# Mutating a nanobody against a Bacteroidota phosphatase-domain protein

The target is a phosphotyrosine protein phosphatase I domain-containing protein from Bacteroidota.

Target sequence: MKLNSILVISRGKASLGRMFQGYLQYFNKGDIQITVASTDIRTIHPLALDVMFEDGIELNQNLTVDFNKNILKTFDYIYILGYVAPEIIESLNGIPFEQYEITDPLKSDSYLNTLERYHTAREEIKKICIDLAGSFNLVKS

Starting nanobody (VHH), numbered sequentially along the chain: EVQLVESGGGVVQPGGSLRLSCVASRIIFRLSSMAWYRQTPGNQRDWLATILSSGNPYYADSVKGRFTVSRDNAKNTVYLQMNSLRPEDTALYYCRDNFAGYWGQGTLVTVSS

Structure prediction before any mutation:
């Protein structure tokens, strides 16, 4: 079976998921469809758009969908960004997935301002996606 | 292309233990989410366990508490430790590279008295 579709589940607001999708799309040389779902709010924080634009990636007009357990089985692979409720993990029930911990720019003990927190999240996401670029090259059949 | 080779299958009595291995090549193993499945004749492959690139494991209810999945990134190897084996665990066991969707050839486990 070939990898045709990826779901990115973003905790809370869709910002992290859309940033992740942005880097994945940049490295996606095939026809893999990448969809973002949010467990709460579908909108993207303006600073997420700004920090991605600074790095040459425009997050286009695609809307984030609401998370729904029924859509999980329609995807070949799932990325989970950050903590999600245990029942979401249980609903995967063998669906292929991976999980990355990303520092939440809206929650921190740090004194960094919000823009600095979005830069931190961008760099974390970028490092993950650069590593994954090699794996995307290996998917070809 | 991805290559996955399972080993460690065999015949064991009920209550016994086996350790399966799966050696992966031509993947970036440290980044891969890996899984174990099993199949009986005439049935679909059943998911048993997944181990994330971080080393975090989780299990199907049918094997939780009896099976343990682990990985050794230096050896590009994922393991399945199977304890308290039952006759219904008799099957062909496969490992899978979850991202690329490749399967190994399988290793046979037979649990019989």
């Amino acid at each position: 079976m070939k990898l045709n579709s990826i779901l990115v589940i973003s905790r809370g607001k869709a910002s992290l998921g859309r940033m992740f999708q942005g880097y994945l799309q940049y490295f996606n040389k095939g026809d893999i469809q990448i969809t973002v779902a949010s467990t709460d709010i579908r909108t993207i924080h303006p600073l997420a758009l700004d920090v991605m634009f600074e790095d040459g990636i425009e997050l286009n007009q695609n809307l984030t969908v609401d998370f729904n357990k029924n859509i999980l089985k329609t995807f070949d692979y799932i990325y989970i960004l950050g903590y999600v409720a245990p029942e979401i993990i249980e609903s995967l029930n063998g669906i292929p997935f991976e999980q990355y911990e990303i520092t939440d720019p809206l929650k921190s003990d740090s004194y960094l301002n919000t823009l600095e927190r979005y830069h931190t999240a961008r760099e974390e996401i970028k490092k993950i996606c650069i590593d994954l670029a090699g794996s995307f090259n290996l998917v070809k059949s | 292309e991805v290559q996955l080779v399972e080993s460690g299958g065999g015949v064991v009595q009920p209550g016994g233990s086996l350790r399966l291995s799966c050696v992966a090549s031509r993947i970036i193993f440290r980044l891969s989410s890996m899984a174990w499945y099993r199949q009986t004749p005439g049935n679909q492959r059943d998911w048993l366990a997944t181990i994330l690139s971080s080393g975090n494991p989780y299990y199907a209810d049918s094997v939780k508490g009896r099976f343990t999945v682990s990985r050794d990134n230096a050896k590009n190897t994922v393991y399945l430790q199977m304890n308290s084996l039952r006759p219904e665990d008799t099957a062909l066991y496969y490992c899978r590279d979850n991202f690329a969707g490749y399967w190994g050839q399988g290793t046979l486990v037979t649990v019989s008295s």

All structures and outcomes here come from computation rather than measurement.

## 1. G101T

Seemingly, the G101T variant's predicted affinity for the target is far lower than the starting design's. G101, in CDR3, only grazes the target's M1, yet with threonine there the binder cannot be placed reliably. The loop may need glycine's small size or backbone freedom. The start remains the working design.

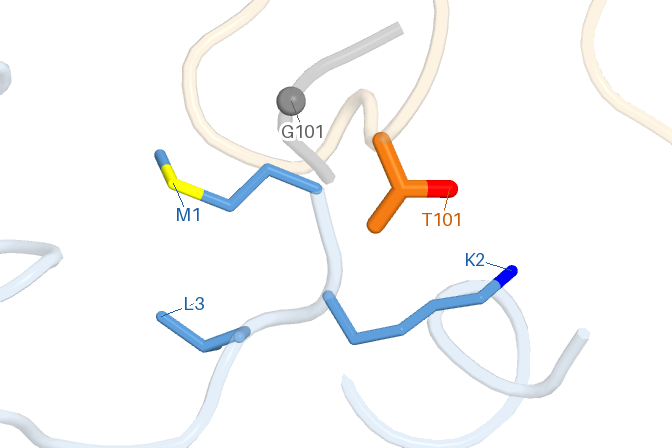
G101T laid onto the earlier pose near the target's M1, K2 and L3, with the old residue gray, the new one orange and target residues blue. These views use one predicted model apiece and draw its polar contacts as dashes; only those that persist from model to model count as bonds in the text.

## 2. F99W

Carrying F99W, the binder is predicted to interact far more weakly than the working design. F99, in CDR3, nestles against the target's L3, Y77, S135, F136 and V139, a mostly hydrophobic patch where loop, strand and helix meet. Tryptophan gives no trustworthy binding mode, possibly because its larger ring does not fit. F99 stays.

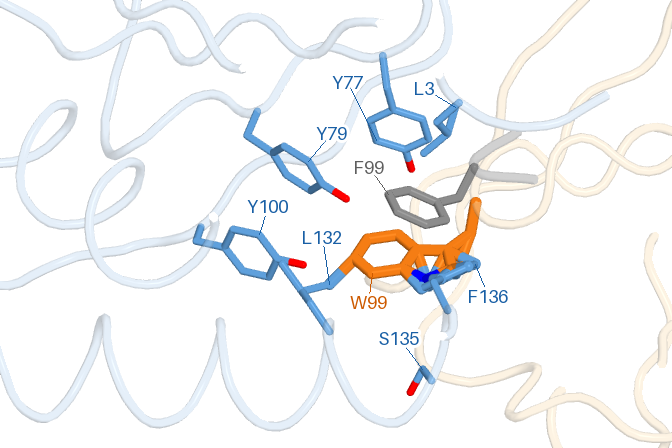
F99W with target residues including L3, Y77, S135 and F136.

## 3. L31I

If I had to sum up the prediction for L31I, it'd be far better. Leucine at this CDR1 position rests on the target's D131, whereas isoleucine lies against the helical residues L132 and S135. Nearby, the binder's S33 gains backbone and side-chain hydrogen bonds to the target's Y77.

The two side chains are the same size, so shape probably matters, perhaps by seating CDR1 more snugly. This variant becomes the working design.

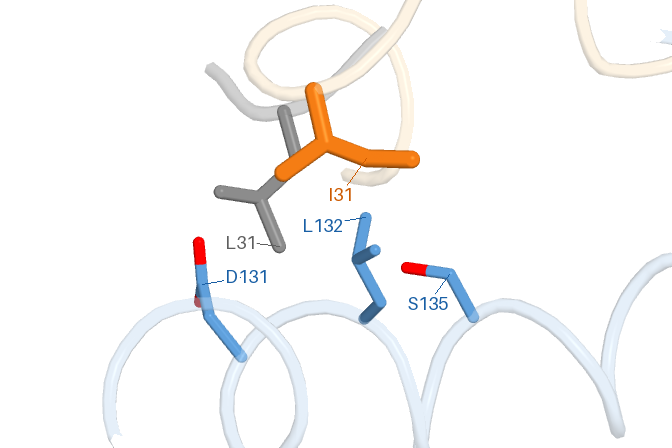
L31I beside the target's D131, L132 and S135.

## 4. G101T on the L31I background

With I31 in place, G101T has a far lower predicted affinity than the working design. Glycine's light touch on the target's M1 gives way to a threonine contact with the target's K127, but the whole binder now sits differently. This again suggests that the original arrangement accommodates threonine poorly, and G101 is kept.

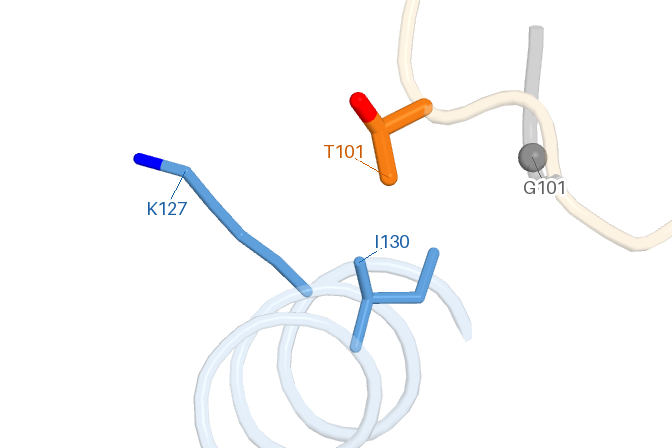
G101T near the target's K127 and I130, with the old binder laid onto the new pose.

## 5. N56K

Carrying N56K, the binder forms a modelled interaction about as strong as the working design's. Neither asparagine nor lysine at this CDR2 position touches the target consistently, which probably explains why the added charge matters little. The binder's S33 loses its side-chain hydrogen bond to the target's Y77 without evident cost. The mutation is not carried forward.

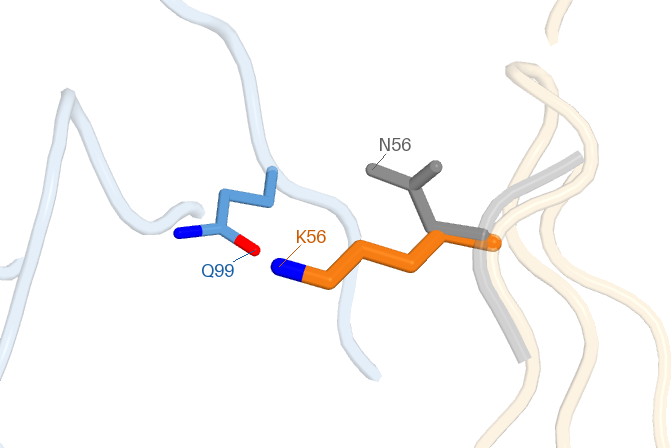
N56K with the target's Q99.

## 6. S53T and Y102N

In a word, the prediction for S53T with Y102N is better. In CDR2, threonine keeps serine's backbone and side-chain hydrogen bonds to the target's strand residue E98 and, with an extra methyl group, also packs against it. In CDR3, Y102 leans on the target's M1, while N102 hydrogen-bonds to the neighbouring K2.

Meanwhile, the binder's I28 loses contact with the target's L138, and the binder's Y58 loses a hydrogen bond to the target's Q99. Either mutation could supply the net gain, and both enter the working design.

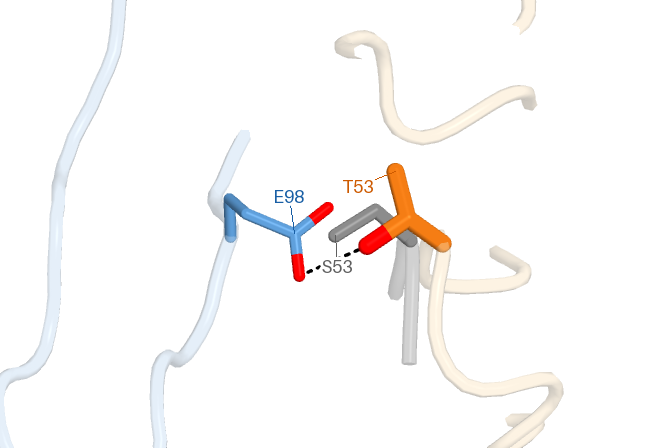
S53T beside the target's E98.

## 7. I28F and L52Y

The variant combining I28F and L52Y appears, by computation, to have far lower affinity than the working design. I28 in CDR1 touches the target's V139, and L52 in CDR2 lies across the target's F97 and E98. With both made aromatic, no convincing complex emerges. Crowding is plausible, but I can't assign it to either position. Neither mutation is kept.

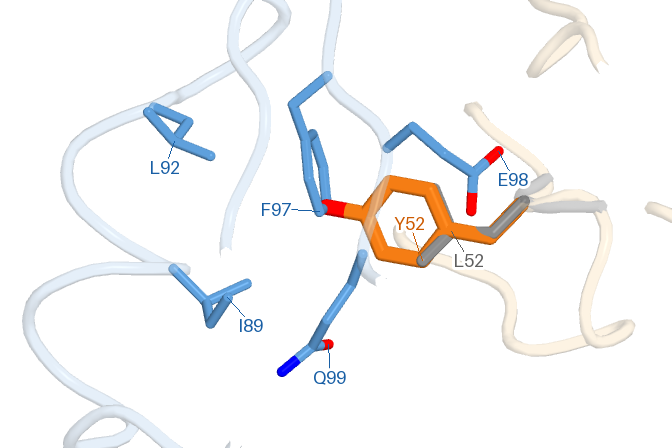
L52Y laid onto the earlier pose, with the target's I89, L92, F97, E98 and Q99.

## 8. S33D

With S33D, the binder is expected to hold the target far more weakly than the working design does. S33, in CDR1, hydrogen-bonds to the target's Y77 and to the backbone of its F97, both in strands. Aspartate leaves the binder's placement uncertain. A larger, charged group is probably costly to strip of water here, and it cannot donate a hydrogen bond as a hydroxyl can. S33 stays.

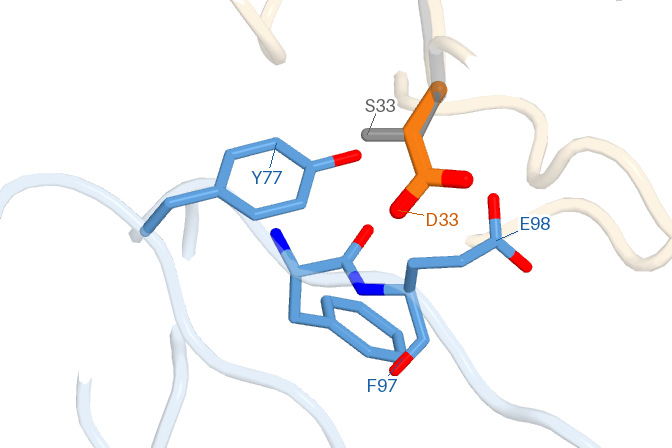
S33D laid onto the earlier pose, with the target's Y77, F97 and E98.

## 9. A100I

My one-word summary of the prediction for A100I is worse. Alanine at this CDR3 position touches the target's V139. Isoleucine reaches both V139 and L138, but the binder's I27 loses its own contact with that leucine. The bulkier residue may simply compete for helix surface that CDR1 already covers, and A100 is retained.

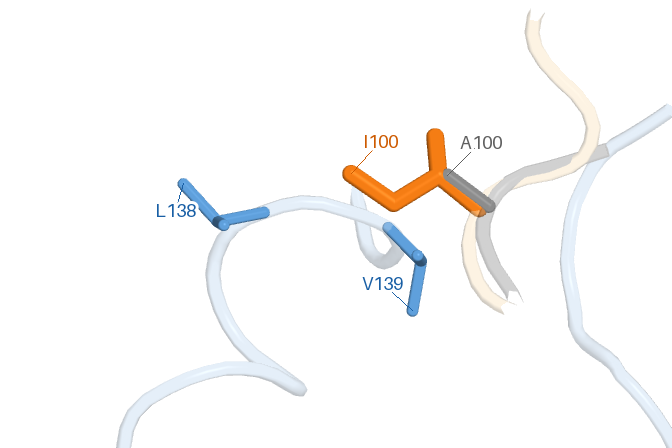
A100I beside the target's L138 and V139.

## 10. N98D

The N98D variant's computed affinity falls far below the working design's. N98, in CDR3, sits against the target's Y77 and P96, while the aspartate version has no dependable pose. Since the shapes are nearly identical, I suspect the negative charge beside those rings, or the loss of the amide's hydrogen-bond donor. N98 stays.

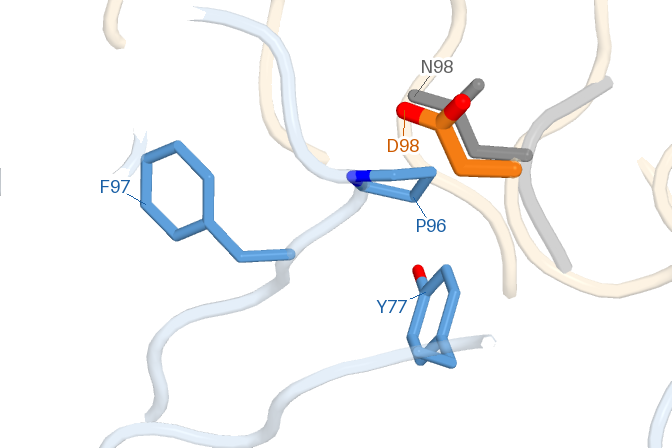
N98D laid onto the earlier pose, with the target's Y77, P96 and F97.

## 11. Y58K

Carrying Y58K, the binder forms a far weaker predicted interaction than the working design. Y58, in CDR2, covers the target's hydrophobic I89 and F97. With lysine, no clear binding mode is found. A flexible, charged chain is presumably a poor substitute for a flat ring on this surface, and the mutation is dropped.

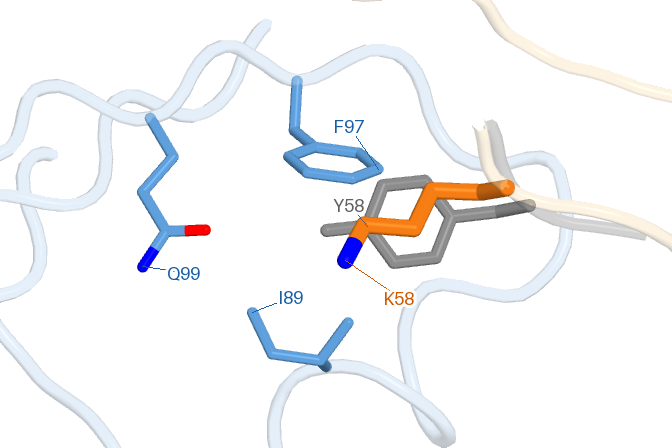
Y58K with the target's I89, F97 and Q99.

## 12. T53S and A100L

Summed up briefly, T53S with A100L is predicted to be far worse. Serine at CDR2 position 53 keeps the hydrogen bonds to the target's E98 but gives up threonine's packing. Leucine in CDR3 touches the target's V139, as alanine does. The binder's I28 gains contact with the target's S135, while its I27 loses the target's L138.

That last loss echoes A100I and hints that bulk at position 100 is unwelcome, though the two mutations' effects cannot be separated. Neither is kept.

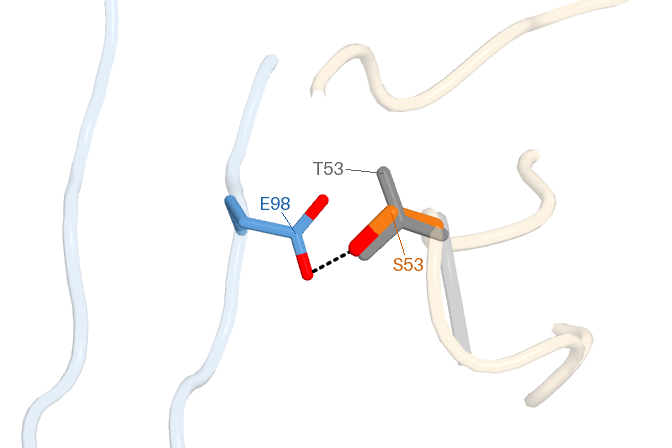
T53S beside the target's E98.

## 13. Y58L

Seemingly, the Y58L variant's modelled affinity is far lower than the working design's. Where tyrosine meets the target's I89 and F97, leucine ends up against the target's F53 and G56, with the binder in another pose. Hydrophobicity alone therefore looks insufficient to hold this CDR2 position on its patch. Y58 remains.

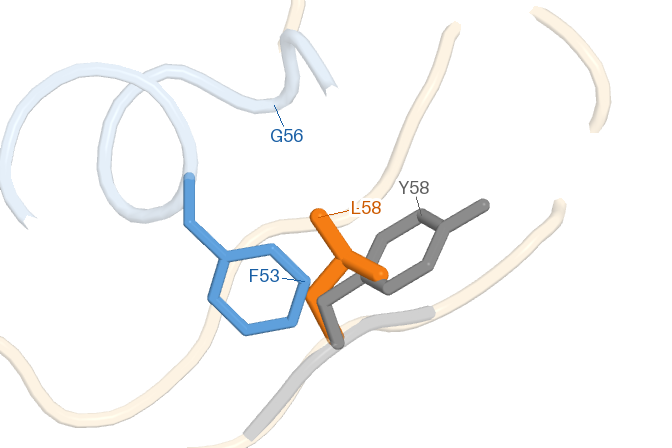
Y58L near the target's F53 and G56, with the old binder laid onto the new pose.

## 14. I31N

Carrying I31N, the binder forms a predicted interaction that roughly matches the working design's. Asparagine preserves this CDR1 position's packing against the target's L132 and S135, and adds hydrogen bonds to S135 and to the side chain and backbone of D131. The binder's I28 also regains the target's L138.

The new bonds may only repay the cost of taking an amide out of water. Reaching L132 and S135, which the original leucine does not do, seems to matter more than polarity. The working design keeps I31.

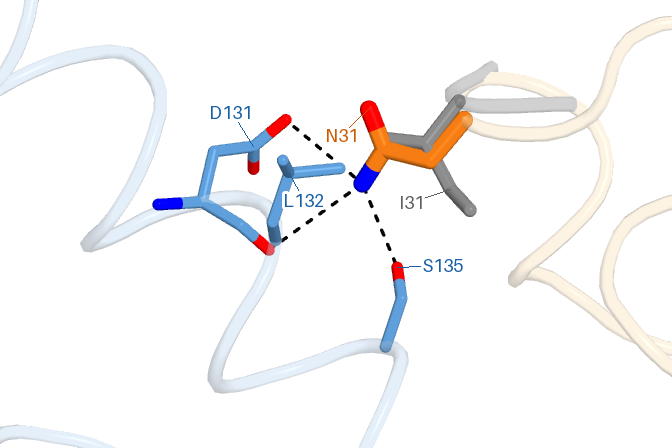
I31N beside the target's D131, L132 and S135.

## 15. S33A and N98S

If I had to sum up the computed result for S33A with N98S, it'd be far worse. Alanine removes the CDR1 hydroxyl that bonds to the target's Y77 and F97, and serine shortens the CDR3 side chain resting on the target's Y77 and P96. The resulting complex is too uncertain to read contacts from. Either change or both could be responsible, and neither is adopted.

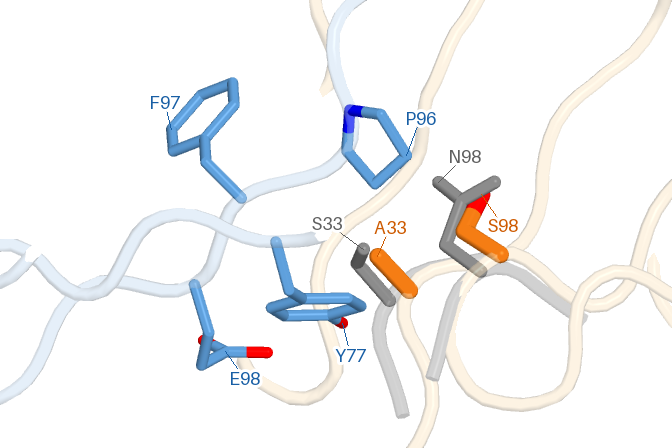
S33A and N98S with the target's Y77, P96, F97 and E98.

## 16. Y58W

Compared with the working design, the Y58W variant has far lower predicted affinity. Tyrosine's fit against the target's I89 and F97 gives way to a binder with no reliable placement. Tryptophan is aromatic too, so, taken with lysine and leucine, this suggests that the position depends on tyrosine's particular shape or its hydroxyl. Y58 stays.

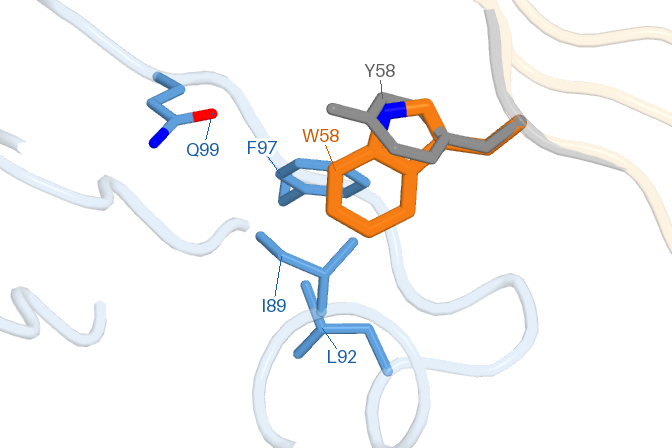
Y58W laid onto the earlier pose, with the target's I89, L92, F97 and Q99.

## The final design

The best design is variant 6, which carries L31I, S53T and Y102N. It is predicted to bind far better than the start, and its interface is modelled with confidence.

Final sequence: EVQLVESGGGVVQPGGSLRLSCVASRIIFRISSMAWYRQTPGNQRDWLATILTSGNPYYADSVKGRFTVSRDNAKNTVYLQMNSLRPEDTALYYCRDNFAGNWGQGTLVTVSS

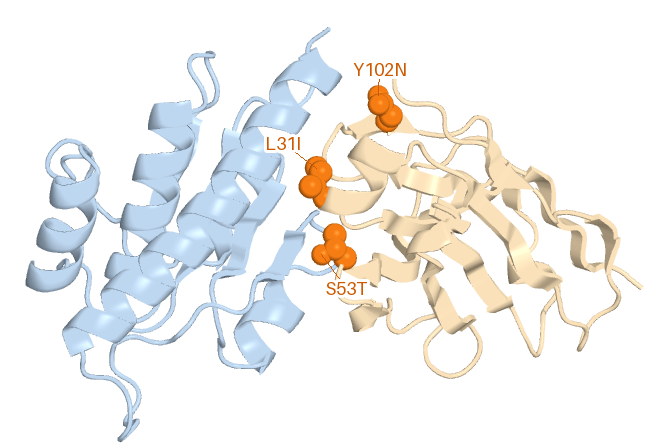
The whole final complex, with the target pale blue, the binder pale orange and the L31I, S53T and Y102N side chains as orange spheres.

## What this target wants from a binder

On the target's helical surface, the predictions favor isoleucine or asparagine at binder position 31, reaching L132 and S135. They also favor the binder's F99 in the patch formed by the target's L3, Y77, S135, F136 and V139. The binder's I27 and I28 add hydrophobic contacts, and its R30 forms a salt bridge with the target's D131, though none of these is tested alone.

Around the target's strands, they favor small, neutral polar residues on the binder: S33, N98 and a hydroxyl at 53, where threonine improves the design when paired with N102. Beside these, the binder's L52 and Y58 pack against the target's F97, with tyrosine preferred at 58 over lysine, leucine and tryptophan.

The predictions argue against aspartate at binder positions 33 and 98, extra bulk at 99 or 100, threonine in place of G101, and the pairs I28F with L52Y and S33A with N98S.